Scientist: The target is the protein with UniProt accession Q9YBD5, and the binder is a nanobody, numbered sequentially along its chain.

Target: MEGEGLLVRKIRSGVVIDHIPPGRAFTMLKALGLLPPRGYRWRIAVVINAESSKLGRKDILKIEGYKPRQRDLEVLGIIAPGATFNVIEDYKVVEKVKLKLPEESQGVLRCPNPTCITRKEREKAVSKMVLVSQDPPAYRCVYCGTTVMGDEIHDLISP

Starting binder: EVQLVESGGGVVQPGGSLRLSCAASGFYFSDEAMSWVRQAPGKGPEWVSSIYSRAGKTQYADSVKGRFTISRDNSKNTLYLQMNSLRPEDTALYYCAKDMYSWEKHDWSSQGTLVTVSS

Where do they meet?

Colleague: At a site combining the target's helical residues, including Thr27, Lys30, Glu152, Asp155 and Leu156, with a loop carrying Arg110, Pro112 and Pro114. Nothing here is measured; all structures and effects on binding are computed predictions.

Scientist: The binder's Tyr52 rests against target Val148, Glu152 and Asp155, and its Glu104 forms a salt bridge with target Arg119. Does the Y52R/E104H design retain less affinity than the start?

Colleague: Yes, it is predicted to retain less, and no reliable pose emerges. Losing either the aromatic packing or the charge pair could be responsible. The start remains our baseline, the best design so far.

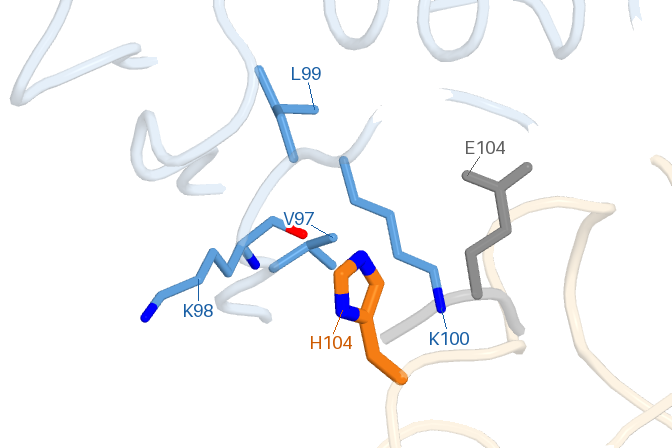
E104H near target Val97, Lys98, Leu99 and Lys100, with the old binder laid onto the new pose (old side chain gray, new orange, target blue). In every panel, a dashed line is a polar contact in that particular model; some don't hold up in repeat predictions, and the text doesn't count them.

Scientist: Binder Ala55 grazes target Glu152, while Met100 lies against target Pro112 and Asp155. Does A55K/M100W hurt binding?

Colleague: Yes, it hurts predicted binding, and the binder's placement becomes uncertain. Tryptophan may be too bulky there, but its effect cannot be separated from the lysine's.

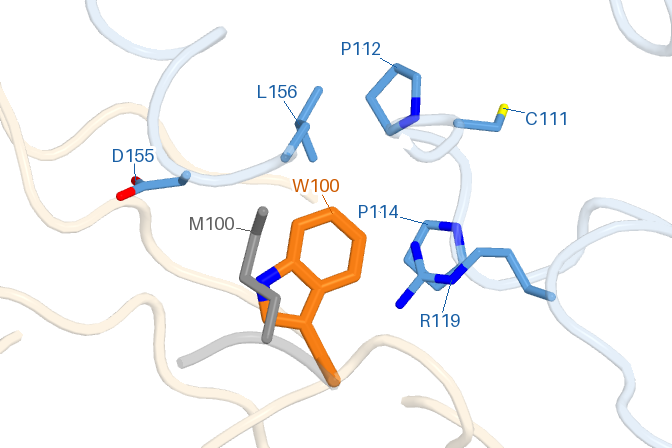
M100W among target Pro112, Arg119, Asp155 and Leu156.

Scientist: D31E/M100F changes that methionine again, along with binder Asp31, which hydrogen-bonds to target Thr27 and pairs with Lys30. If made, would this design lose grip?

Colleague: No, its modelled grip tightens greatly, making it the baseline. Glu31 keeps the hydrogen bonds to target Thr27 and Lys30, though not the salt bridge. Phe100 keeps methionine's partners, adding target Leu156 and a backbone hydrogen bond to Arg119. The ring plausibly fills this partly hydrophobic patch better, but either mutation could contribute.

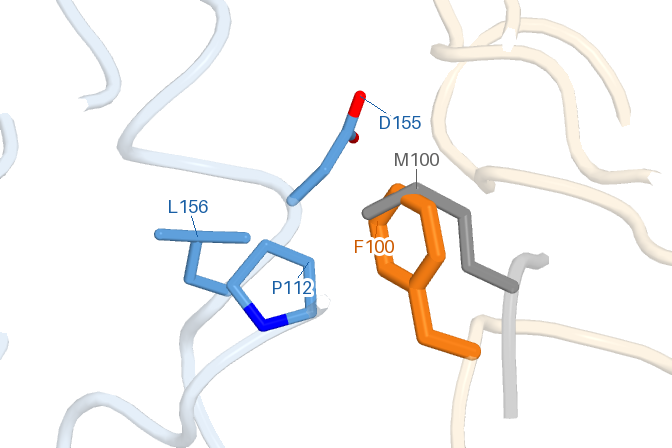
M100F beside target Pro112, Asp155 and Leu156.

Scientist: Binder Glu31 touches target Thr27 and Lys30, and its neighbour Glu32 forms a salt bridge with that lysine. True or false: E31D/E32R would cost some binding.

Colleague: True, the predicted loss is large, with no dependable pose. The starting design accommodates Asp31, so suspicion falls on Arg32 being repelled by target Lys30, although the reversion may also matter.

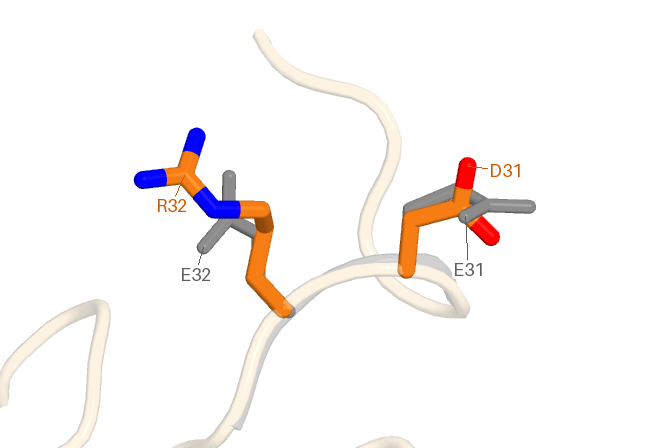
E31D/E32R, with the old binder laid onto the new pose and no target residue near enough to draw.

Scientist: Binder Gln59 hydrogen-bonds to the backbone of target Pro112. Is Q59Y likely to gain or lose affinity?

Colleague: It is expected to lose a great deal. Tyrosine lies against the proline without that bond, while binder Phe100 loses its contacts with target Pro112 and Arg119. The large ring may push the neighbouring interface out of position.

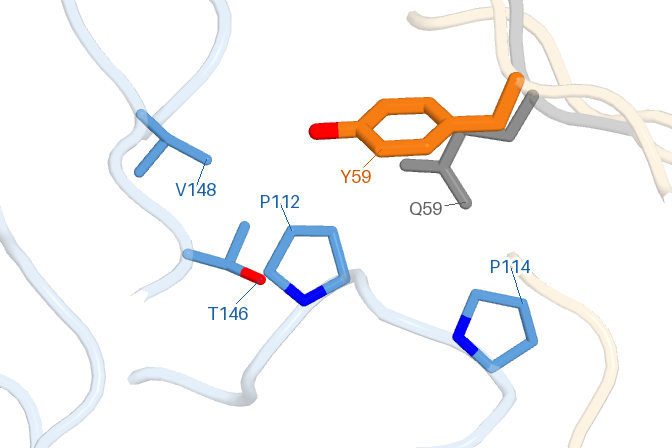
Q59Y with target Pro112, Pro114, Thr146 and Val148.

Scientist: With Q59M replacing that same glutamine instead, would the binder hold on more firmly?

Colleague: Yes, more firmly in the prediction, so Met59 joins the baseline. It too trades the hydrogen bond for packing against target Pro112. A flexible, nonpolar chain probably suits the proline ring without crowding it.

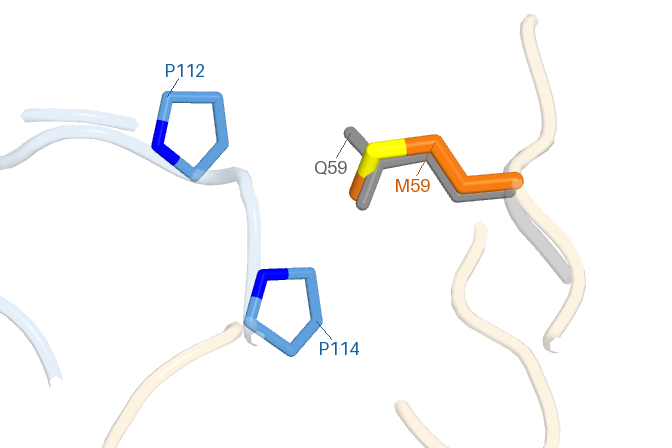
Q59M beside target Pro112 and Pro114.

Scientist: Binder Met59 now sits on target Pro112. Does M59F retain less affinity than the baseline?

Colleague: Yes, far less by prediction, and its pose is unresolved. With both aromatic replacements faring badly, shape seems to matter here as well as hydrophobicity.

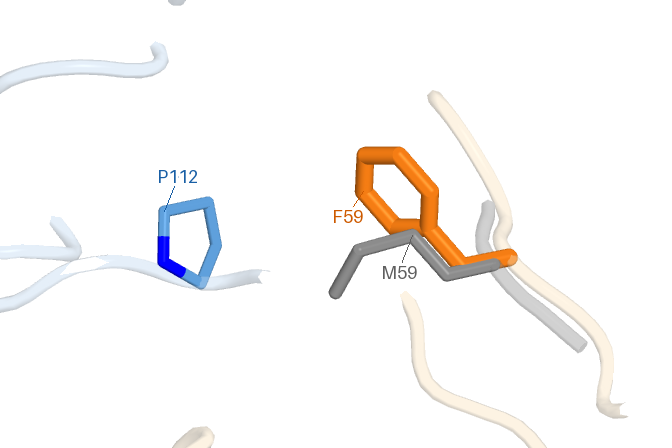
M59F next to target Pro112.

Scientist: Binder Lys57 leans on target Glu152. Does K57H hurt binding?

Colleague: Yes, computed binding suffers badly. There is no trustworthy pose to inspect, but histidine is shorter and mostly uncharged, so it may be a poor partner for that glutamate.

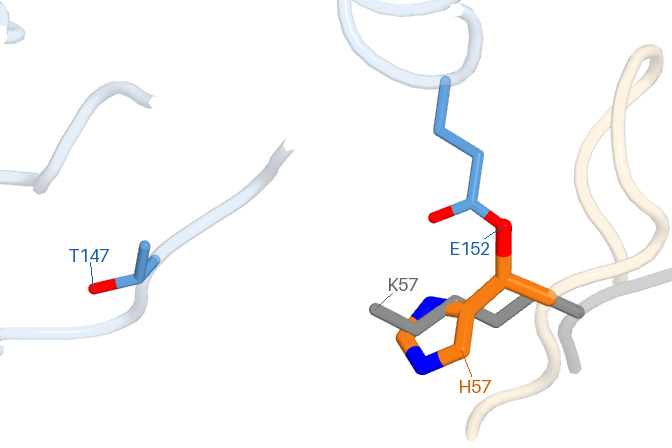
K57H with target Thr147 and Glu152.

Scientist: K57Q/Y101W replaces the same lysine plus binder Tyr101, which touches target Arg110, Arg119, Leu156 and Ser158 and hydrogen-bonds to the Arg110 and Leu156 backbones. Would its grip loosen?

Colleague: No, its predicted grip stays about the same, and the baseline stands. Gln57 hydrogen-bonds to target Glu152 and the Thr147 backbone. Trp101 keeps most of the packing and bonds to the backbone of target Cys111 instead, while binder Glu104 loses a salt bridge to target Arg110. Both mutations may be tolerated, or their effects may cancel.

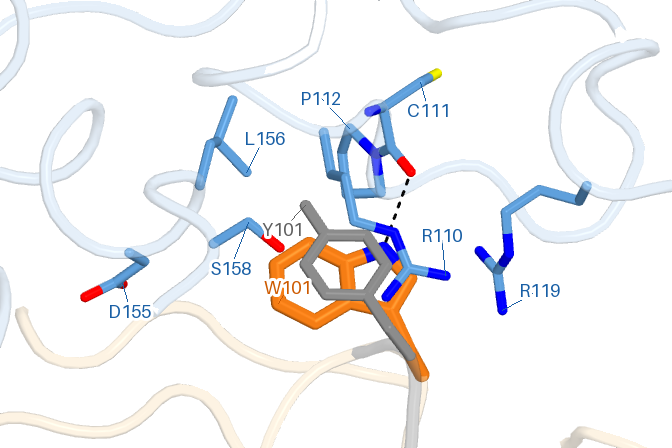
Y101W among target Arg110, Cys111, Arg119, Leu156 and Ser158.

Scientist: Binder Ala33 is tucked against target Asp155. True or false: A33S would cost binding.

Colleague: True, much of the predicted binding is lost, and no clear pose remains. The contacts do not explain so large an effect; perhaps there is no room for a hydroxyl.

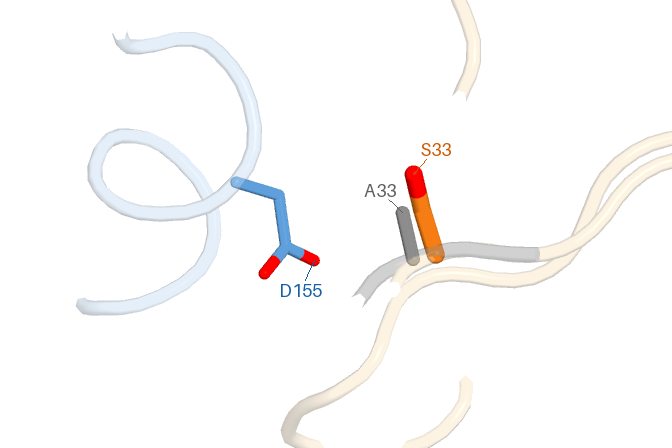
A33S beside target Asp155.

Scientist: Binder Ala55 and Lys57 both contact target Glu152. Assess whether A55S/K57R is likely to gain or lose affinity.

Colleague: It is predicted to gain, and becomes the baseline. Ser55 hydrogen-bonds to that glutamate, while Arg57 forms a salt bridge with it and bonds to the backbone of target Thr147. Giving the carboxylate polar partners probably helps, though neither mutation can take sole credit.

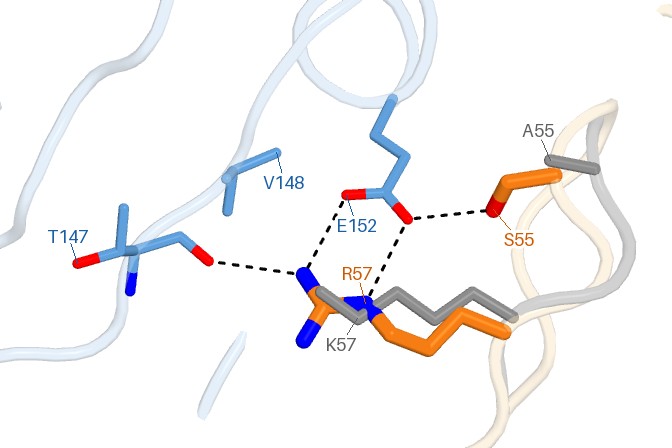
A55S/K57R with target Thr147, Val148 and Glu152.

Scientist: Binder Tyr52 still covers target Val148, Glu152 and Asp155, and Tyr101 engages target Arg110, Arg119 and Leu156. With Y52R/Y101V, would the binder hold more firmly?

Colleague: No, it is expected to hold far less firmly, and cannot be placed reliably. Valine lacks tyrosine's reach and hydroxyl, and arginine may not reproduce a ring's packing. Both designs containing Y52R do worse, but each carries another mutation.

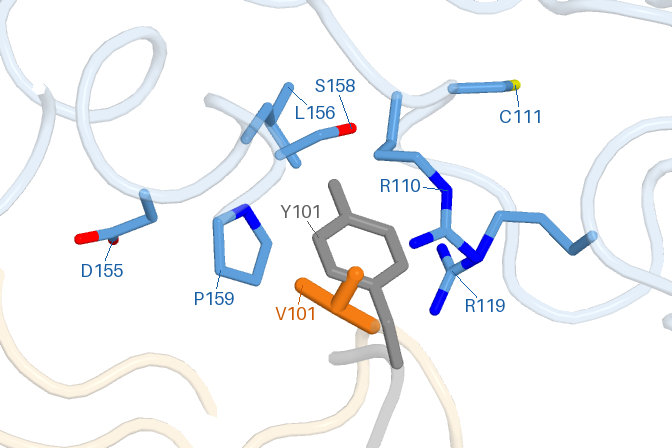
Y101V among target Arg110, Arg119, Leu156 and Ser158.

Scientist: Binder Arg54 hydrogen-bonds to target Thr27 and touches Asp151. Does R54H retain less affinity?

Colleague: Yes, slightly less in the prediction. Histidine keeps the contact with target Asp151 but loses the bond to Thr27, presumably for lack of reach. That bond seems a modest contributor.

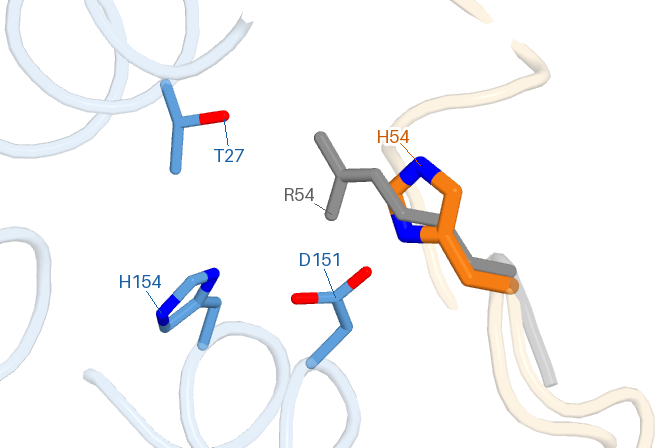
R54H with target Thr27, Asp151 and His154.

Scientist: Binder Phe100 nestles against target Pro112, Asp155 and Leu156, with a backbone hydrogen bond to Arg119. Does F100Q hurt binding?

Colleague: Yes, modelled binding falls sharply. Glutamine gives up those contacts and touches target Pro159 instead. Binder Met59 slips from target Pro112 to Pro114, and binder Arg57 and Tyr101 lose their bonds to target Thr147 and Arg110. This suggests the phenyl ring anchors the surrounding interface.

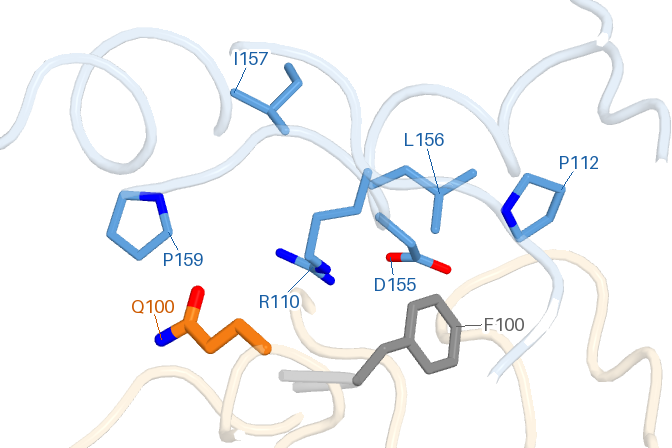
F100Q with target Pro112, Asp155, Leu156 and Pro159.

Scientist: Which design comes out best overall?

Colleague: The one carrying D31E/A55S/K57R/Q59M/M100F, predicted to bind far better than the start.

Its sequence: EVQLVESGGGVVQPGGSLRLSCAASGFYFSEEAMSWVRQAPGKGPEWVSSIYSRSGRTMYADSVKGRFTISRDNSKNTLYLQMNSLRPEDTALYYCAKDFYSWEKHDWSSQGTLVTVSS

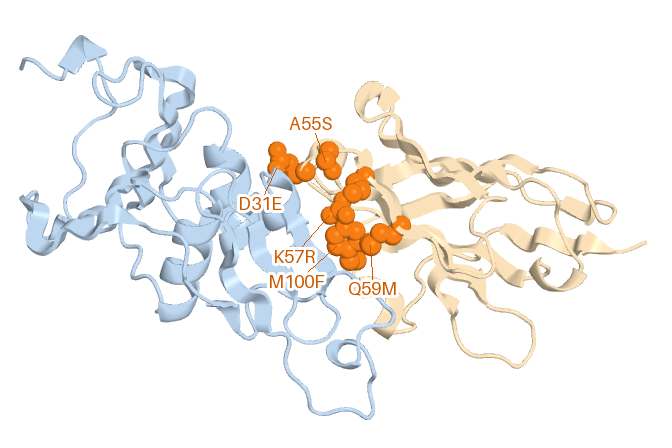
The whole final complex, target pale blue and binder pale orange, with side chains that differ from the start as orange spheres.

Scientist: What does this target want from a binder?

Colleague: The predictions favor well-fitted nonpolar groups around target Pro112 and Leu156: phenylalanine at binder position 100 and flexible methionine at 59. Around them, they favor complementary polar groups, with binder Ser55 and Arg57 meeting target Glu152, binder Glu31 and Glu32 near target Lys30, and binder Glu104 facing target Arg110 and Arg119. The best design also keeps a small alanine at 33, a long arginine at 54, and tyrosines at 52 and 101, though tryptophan may serve at 101.

They disfavor aromatic rings at binder position 59, histidine at 57, serine at 33 and glutamine at 100. Arginine at 32 or 52, tryptophan at 100 and valine at 101 also look risky, but that evidence comes only from paired mutations.